Q: How can a binder grip a mostly helical surface where hydrophobic side chains lie among both acidic and basic ones? The target is an anti-sigma factor antagonist from Mycolicibacterium.

Target sequence: MTTLSAPELPIPMALPHSGLASPPWVGHAARFTGRVLRSSVAVISAEGDIDASNADALTEYTLGRVNGCRGLVLDLGDLNFFSADGFSALHRISVNCARFGTGWAIVPGSAASRVLRICDPQDSLPLADTVEAALRKLTASSPEPG

Starting minibinder: SEEEDAEILREAIEAFARRAKEDFSSPRFMKMFIRIMRRLVESLSPESRERFEKELDKLEEALDKGDAREIVEPVIEAARAIIRAYDEERRRRQ

Backbone model:
């Protein structure tokens, strides 16, 4: 498996062996990992701290792995800190998921939940309590009928 | 606390402003940007609230009628003005 070494990473076009973990993104304060399930749902996980130094990287890592996928689960459950820059990144991801017809859900964890409660009290972002709940939500919804 | 929440809202407005010029001319993004500005405006003096609420109403109306890209600069300018008012009013309370 090729180690990721640049912000604009090549993504394998063939999904059948995508049950394997994607190469991680590792920064000073945070680490992003991802895998694409056989159902063609990307599960992206972040651990550490999300702030201005890495929020763009989270967005780019996530969007680089959802191309060609049916769905996205963004698991933020292991974060220790989540800033307003992280909140802005979630909305950038939201805009792009809507553009591509990709259903998605966020498992926010305690750090992101605090910021979301303050900044998004109307629950405009699609939240789930666990990765399992997120996956179930994605299989229950179909935006195709329009 | 309300003070901590307002600071988080202030930081969110700055984060949205940094991205508004690049790829975020989407109506969805701009509506959320205006929403978080309204939230911070609630922490301002009554005079500032009245002034900024009127400005945000005009921006949201323009967004609903037209091309989000045409209002990006006005929205960024409103965000800067709201942040300046918030910072000045907080400083006076110290």
């Amino acid at each position: 498996m090729t180690t990721l070494s640049a912000p604009e990473l090549p993504i394998p076009m063939a999904l059948p062996h995508s049950g394997l973990a994607s190469p991680p993104w590792v920064g000073h304060a945070a680490r992003f990992t991802g895998r694409v399930l056989r159902s063609s749902v990307a599960v992206i996980s972040a651990e550490g701290d999300i702030d201005a130094s890495n929020a763009d990287a989270l967005t780019e890592y996530t969007l680089g792995r959802v191309n060609g996928c049916r769905g996205l689960v963004l698991d933020l459950g292991d974060l220790n800190f989540f800033s307003a820059d992280g909140f802005s990144a979630l909305h950038r991801i939201s805009v792009n998921c809507a553009r591509f017809g990709t259903g998605w859900a966020i498992v926010p964890g305690s750090a992101a939940s605090r910021v979301l409660r303050i900044c998004d009290p109307q629950d405009s972002l699609p939240l789930a309590d666990t990765v399992e709940a997120a996956l179930r939500k994605l299989t229950a919804s179909s935006p195709e009928p329009g | 606390s309300e003070e901590e929440d307002a600071e988080i809202l202030r930081e969110a407005i700055e984060a949205f402003a940094r991205r508004a010029k690049e790829d975020f001319s989407s109506p969805r993004f701009m509506k959320m940007f205006i929403r978080i500005m309204r939230r911070l405006v609630e922490s301002l003096s009554p005079e500032s609230r009245e002034r900024f609420e009127k400005e945000l109403d005009k921006l949201e109306e323009a967004l609903d009628k037209g091309d989000a890209r045409e209002i990006v600069e006005p929205v960024i300018e409103a965000a800067r003005a709201i942040i300046r008012a918030y910072d000045e009013e907080r400083r006076r309370r110290q």

A: It has to cover the nonpolar groups while giving nearby charges suitable partners. All structures and outcomes here are computed predictions, untested by experiment. Each trial modifies the best design so far, the parent sequence, and only improvements are carried forward.

Q: Does L9F/F24W/S26V/M32T bind less or more avidly than the parent sequence?

A: Far less avidly, by prediction. In the parent, L9 rests against target I118 and C119, S26 against target V95, and M32 against target F87 and H91. The variant cannot be placed reliably, and no single change can be blamed.

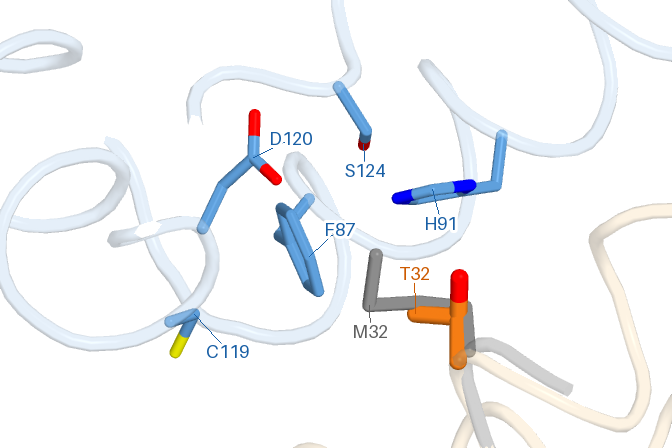
M32T near target F87 and H91, with the old side chain gray, the new one orange and target residues blue. Throughout, dashed lines are the polar contacts of just the one model drawn; only those that persist from model to model count as bonds in the text.

Q: Is E11M expected to enhance or reduce affinity?

A: It is expected to reduce it. Either side chain on helix 1 only grazes target A84, so methionine gains no packing. Elsewhere, binder M32 loses contact with target F87.

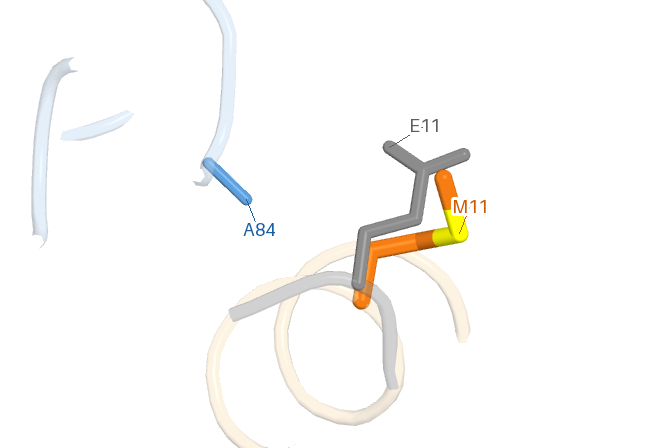
E11M beside target A84.

Q: How does F24Y compare with the parent sequence?

A: Its predicted affinity is a close match, so the parent stays. Neither ring at this loop position holds a steady contact. Binder D23 loses its salt bridge to target R92 at no apparent cost.

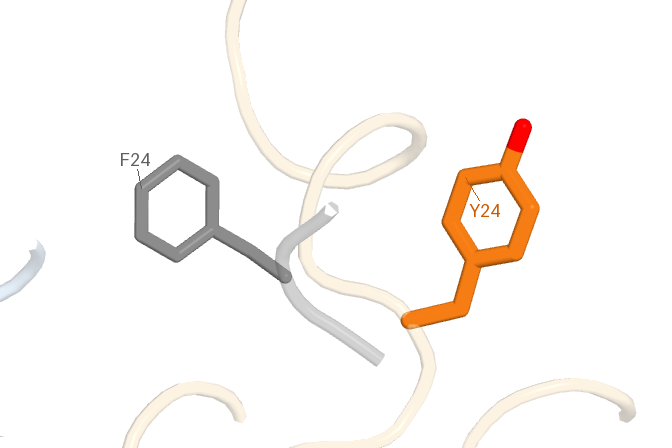
F24Y, with the old binder laid onto the new pose and no target residue close enough to draw.

Q: In which direction does I8Y/F24V/S26V/R39L push binding?

A: Sharply downward, as modelled, with no dependable pose. In the parent, I8 lies against target I118 and R39 hydrogen-bonds to that residue's backbone. Leucine's side chain cannot make that bond, which may contribute.

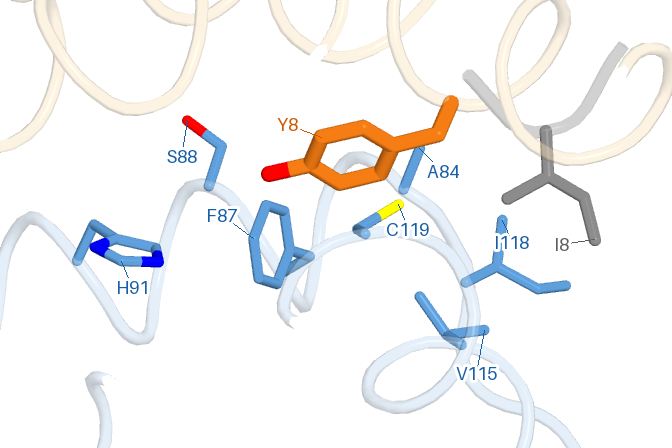
I8Y laid onto the earlier pose, near target A84, V115 and I118.

Q: Is E11L/A12I/R19M/F29I worse at binding than the parent sequence?

A: Yes, it is predicted to be far worse, and its placement is uncertain. Methionine cannot keep R19's salt bridge to target D56, and isoleucine might crowd the spot where A12 skims target A84, F87 and C119.

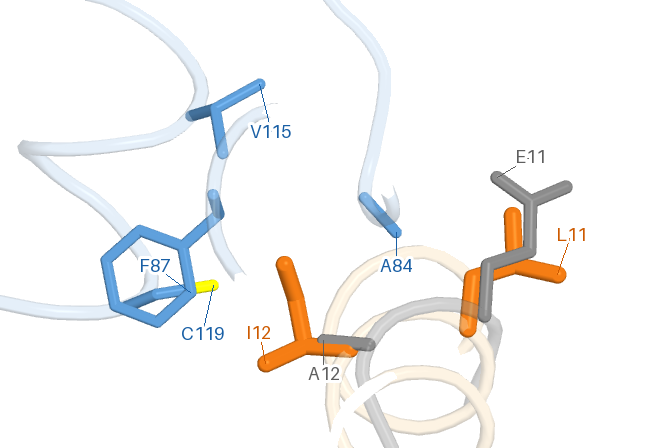
A12I and E11L near target A84, F87 and C119.

Q: Does F24N/F29H bind less or more avidly?

A: More avidly, by prediction, and it becomes the parent sequence. On helix 2, F29 only brushes target S88, H91 and V95, whereas H29 hydrogen-bonds to target H91. Position 24 has no steady contact before or after. A polar ring plausibly suits this partly polar patch, though neither change is tried alone.

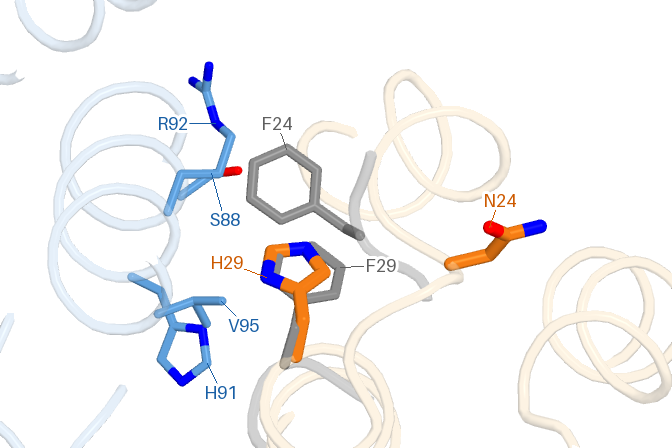
F29H and F24N with target S88, H91, R92 and V95.

Q: Should L9N/A15E/D23Y/M32N enhance or reduce affinity?

A: A large reduction is expected, and no reliable pose emerges. Asparagines replace two hydrophobic contact residues, while glutamate replaces an alanine lying against target D85. Lost packing and charge repulsion are both possible causes.

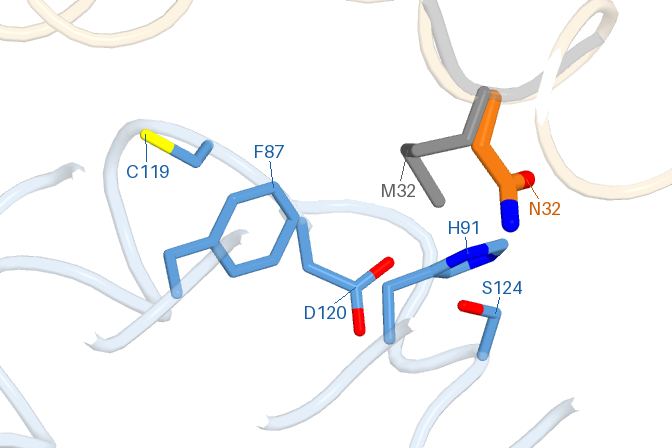
M32N laid onto the earlier pose, near target F87 and H91.

Q: How does I8M/L9F/R18K/R19H compare in affinity?

A: It falls short of the parent sequence in the prediction. M8 adds target A84, V115 and C119 to the I118 contact, and F9 keeps leucine's partners. K18 pairs with target D56 instead of D85, while H19 trades arginine's D56 salt bridge for hydrogen bonds to target D56 and R92. Poorer charge pairing may outweigh the wider packing.

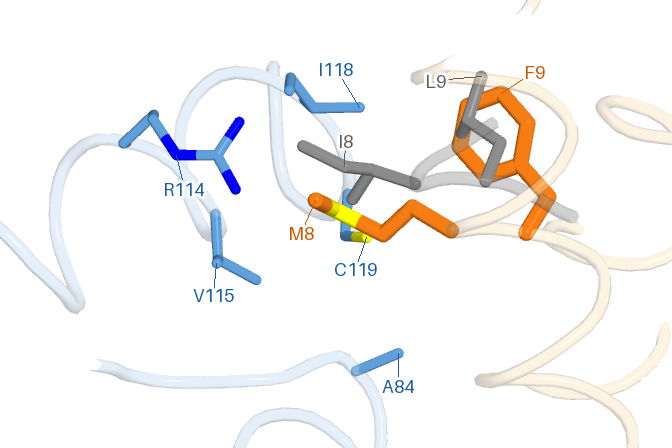
I8M and L9F near target V115, I118 and C119.

Q: Which way does F16M push binding?

A: Upward, as modelled, giving a new parent sequence. On helix 1, methionine meets the same target residues as phenylalanine: F87, S88 and H91. Binder H29 shifts its hydrogen bond from target H91 to S94 and settles against S94 and V95. The flexible chain may let its neighbours fit more closely than the rigid ring does.

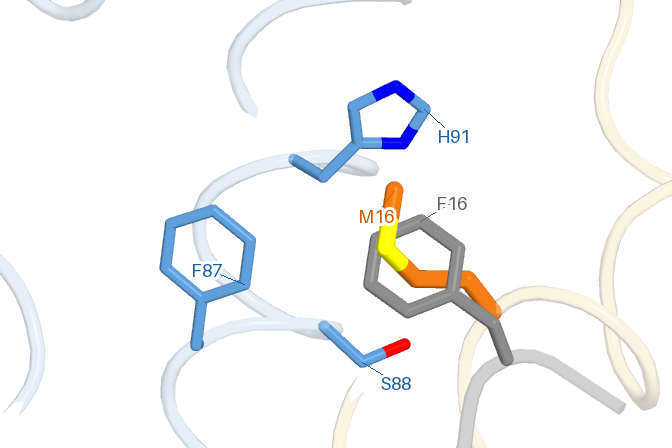
F16M beside target F87, S88 and H91.

Q: Is E11D worse at binding?

A: No, it is predicted to be about equivalent, and the parent stays. Both acids make only glancing contact with target A84, so length seems to matter little.

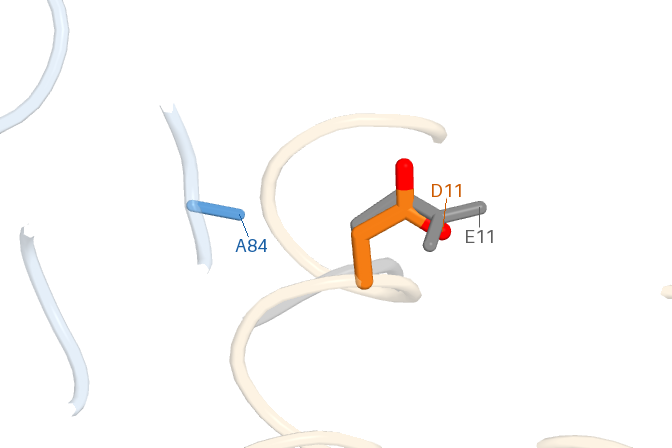
E11D beside target A84.

Q: Does I8M/E11D/R18S/N24D bind less or more avidly?

A: More avidly, by prediction, and all four changes enter the parent sequence. M8 extends from target I118 to A84 and V115. Where N24 merely grazes target V95 and R99, D24 forms salt bridges with target R92 and R99. D11 stays peripheral.

S18 gives up the bridge to target D85, but binder R19 takes it over, hydrogen-bonds to target S88 and no longer holds its charge close to target R92. Binder D23 loses its own bridge to R92. Better charge matching and packing probably help, though their shares cannot be separated.

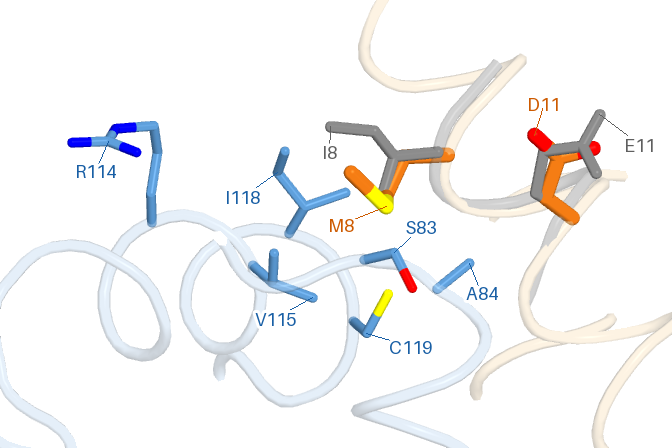
I8M and E11D near target A84, V115 and I118.

Q: Is A15N/R19Q/D23H/H29R expected to enhance or reduce affinity?

A: To reduce it greatly, with no trustworthy pose predicted. Neutral glutamine cannot reproduce R19's salt bridges to target D56 and D85, and arginine may fit poorly in H29's place against target H91, S94 and V95.

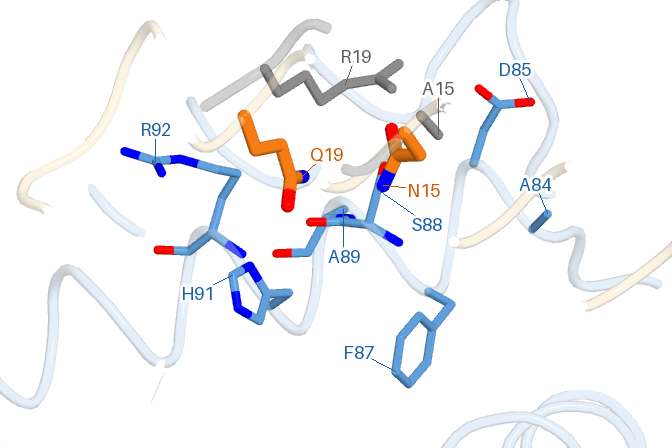
R19Q and A15N laid onto the earlier pose, near target D85, S88 and R92.

Q: How does D5K/H29M compare with the parent sequence?

A: Its computed affinity falls far short. K5 leans on target I118 as D5 does. M29 retains target H91 and V95 but loses the hydrogen bonds to S94's side chain and backbone, a plausible cost. Binder M16 and M32 also lose target F87, and binder R19 loses its bond to target S88.

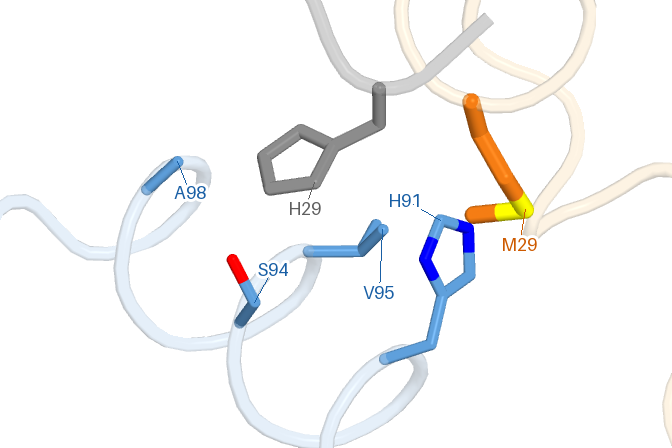
H29M beside target H91, S94 and V95.

Q: In which direction does D5G/A15G/K21L/R39Q push binding?

A: Steeply downward in the prediction, leaving the pose unresolved. The replaced residues contact target I118, D85, R92 and P121, and two glycines may also loosen helix 1.

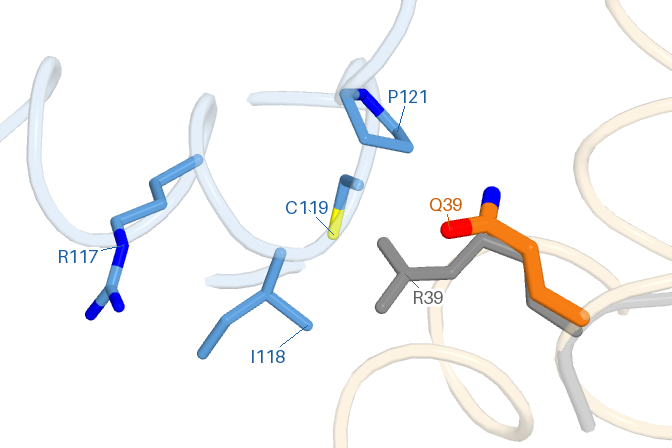
R39Q near target I118 and P121.

Q: Is D24L/M32Q/R35M/R39V worse at binding?

A: Yes, far worse, as computed. L24 loses both salt bridges. Q32 keeps target S124 but loses F87, D120 and L125. M35 rests on target Q122 without arginine's hydrogen bonds to Q122 and S124, and V39 loses the backbone bond to target I118. Binder A15 and R19 also let go of target D85, so the damage appears widespread.

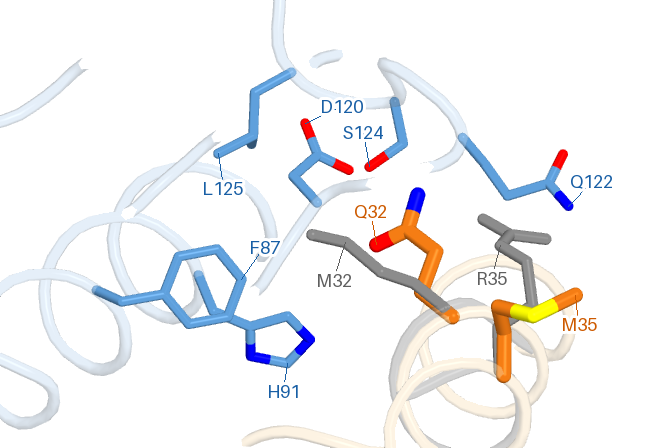
M32Q and R35M near target F87, Q122 and S124.

Q: Does A20R/H29R bind less or more avidly?

A: Far less avidly, by prediction, and without a dependable placement. A20 has no steady contact to lose, whereas H29 bonds to target S94. Added positive charge near the target's arginines could also hurt.

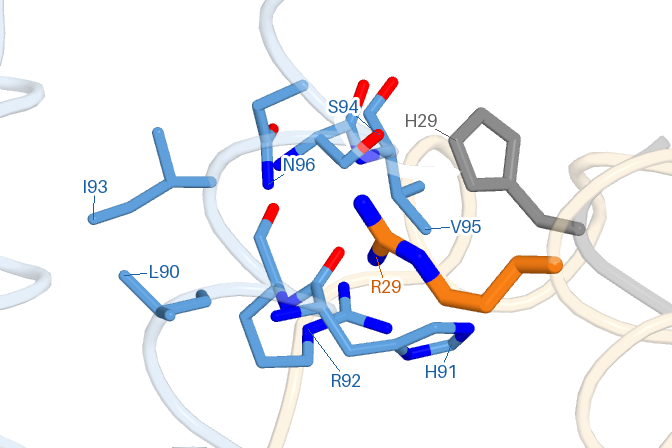
H29R laid onto the earlier pose, near target H91, R92 and S94.

Q: Should A15T/R39H enhance or reduce affinity?

A: It is expected to reduce it greatly, and the pose is uncertain. Branched threonine may crowd target D85, where alanine sits, and histidine may be too short to reach the backbone of target I118.

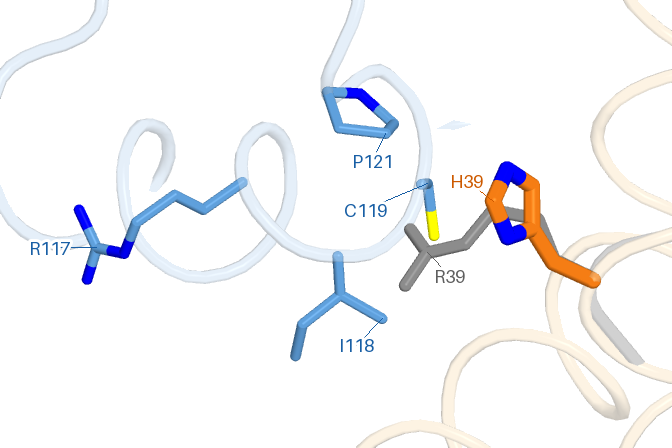
R39H laid onto the earlier pose, near target I118 and P121.

Q: How does D24L/M32L/R35Q/K58E compare in affinity?

A: It is predicted to fall short of the parent sequence. L24 forfeits the bridges to target R92 and R99, L32 only skims target S124, and Q35 loses the bonds to target Q122 and S124. Binder A15 and R19 again lose target D85. Position 58, on helix 3, has no steady contact either way.

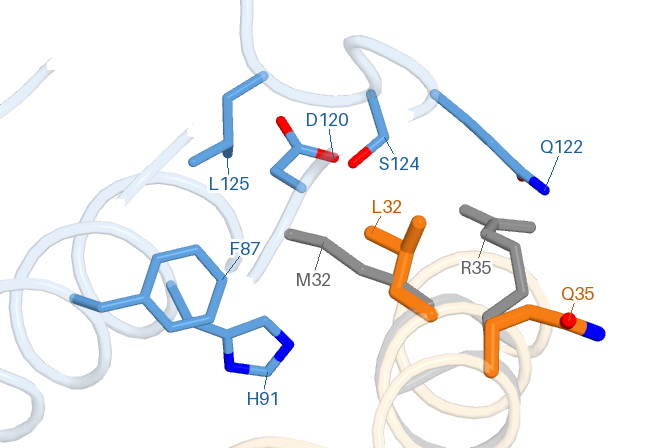
M32L and R35Q near target F87, Q122 and S124.

Q: Which design is best overall?

A: The one carrying I8M/E11D/F16M/R18S/F24D/F29H relative to the start. It is predicted to bind far better than the starting design, with a confidently modelled interface.

Final sequence: SEEEDAEMLRDAIEAMASRAKEDDSSPRHMKMFIRIMRRLVESLSPESRERFEKELDKLEEALDKGDAREIVEPVIEAARAIIRAYDEERRRRQ

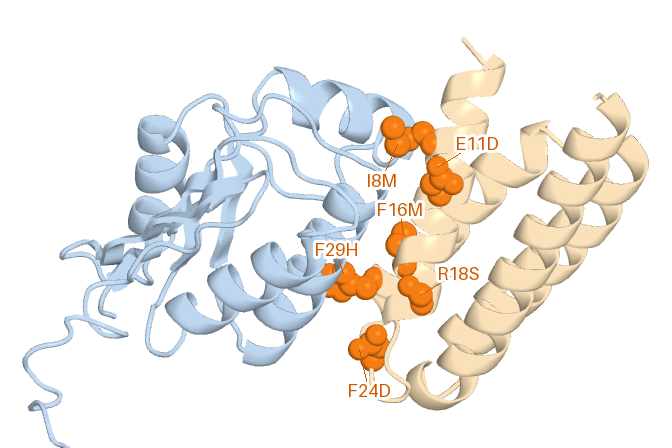
The whole final complex, with the target pale blue, the binder pale orange and side chains that differ from the start as orange spheres.

Q: What does this target want from a binder?

A: The predictions favor hydrophobic side chains at the centre: binder M8 and L9 around target I118, and binder M16, M32 and I36 around target F87. Methionine over phenylalanine at 16 is the only gain traced to a single change, so the other preferences are inferences.

Around that centre, they favor matched polar groups. Binder R19 pairs with target D56 and D85, and an acid at binder position 24 with target R92 and R99. Binder H29 hydrogen-bonds to target S94, while the long binder R35 and R39 reach target Q122, S124 and the I118 backbone.

They disfavor methionine in place of the acid at binder position 11. Variants that replace the binder's small A15, shorten M32 or make it polar, or give up R19, D24, H29, R35 or R39 also fare worse, though always with other changes present.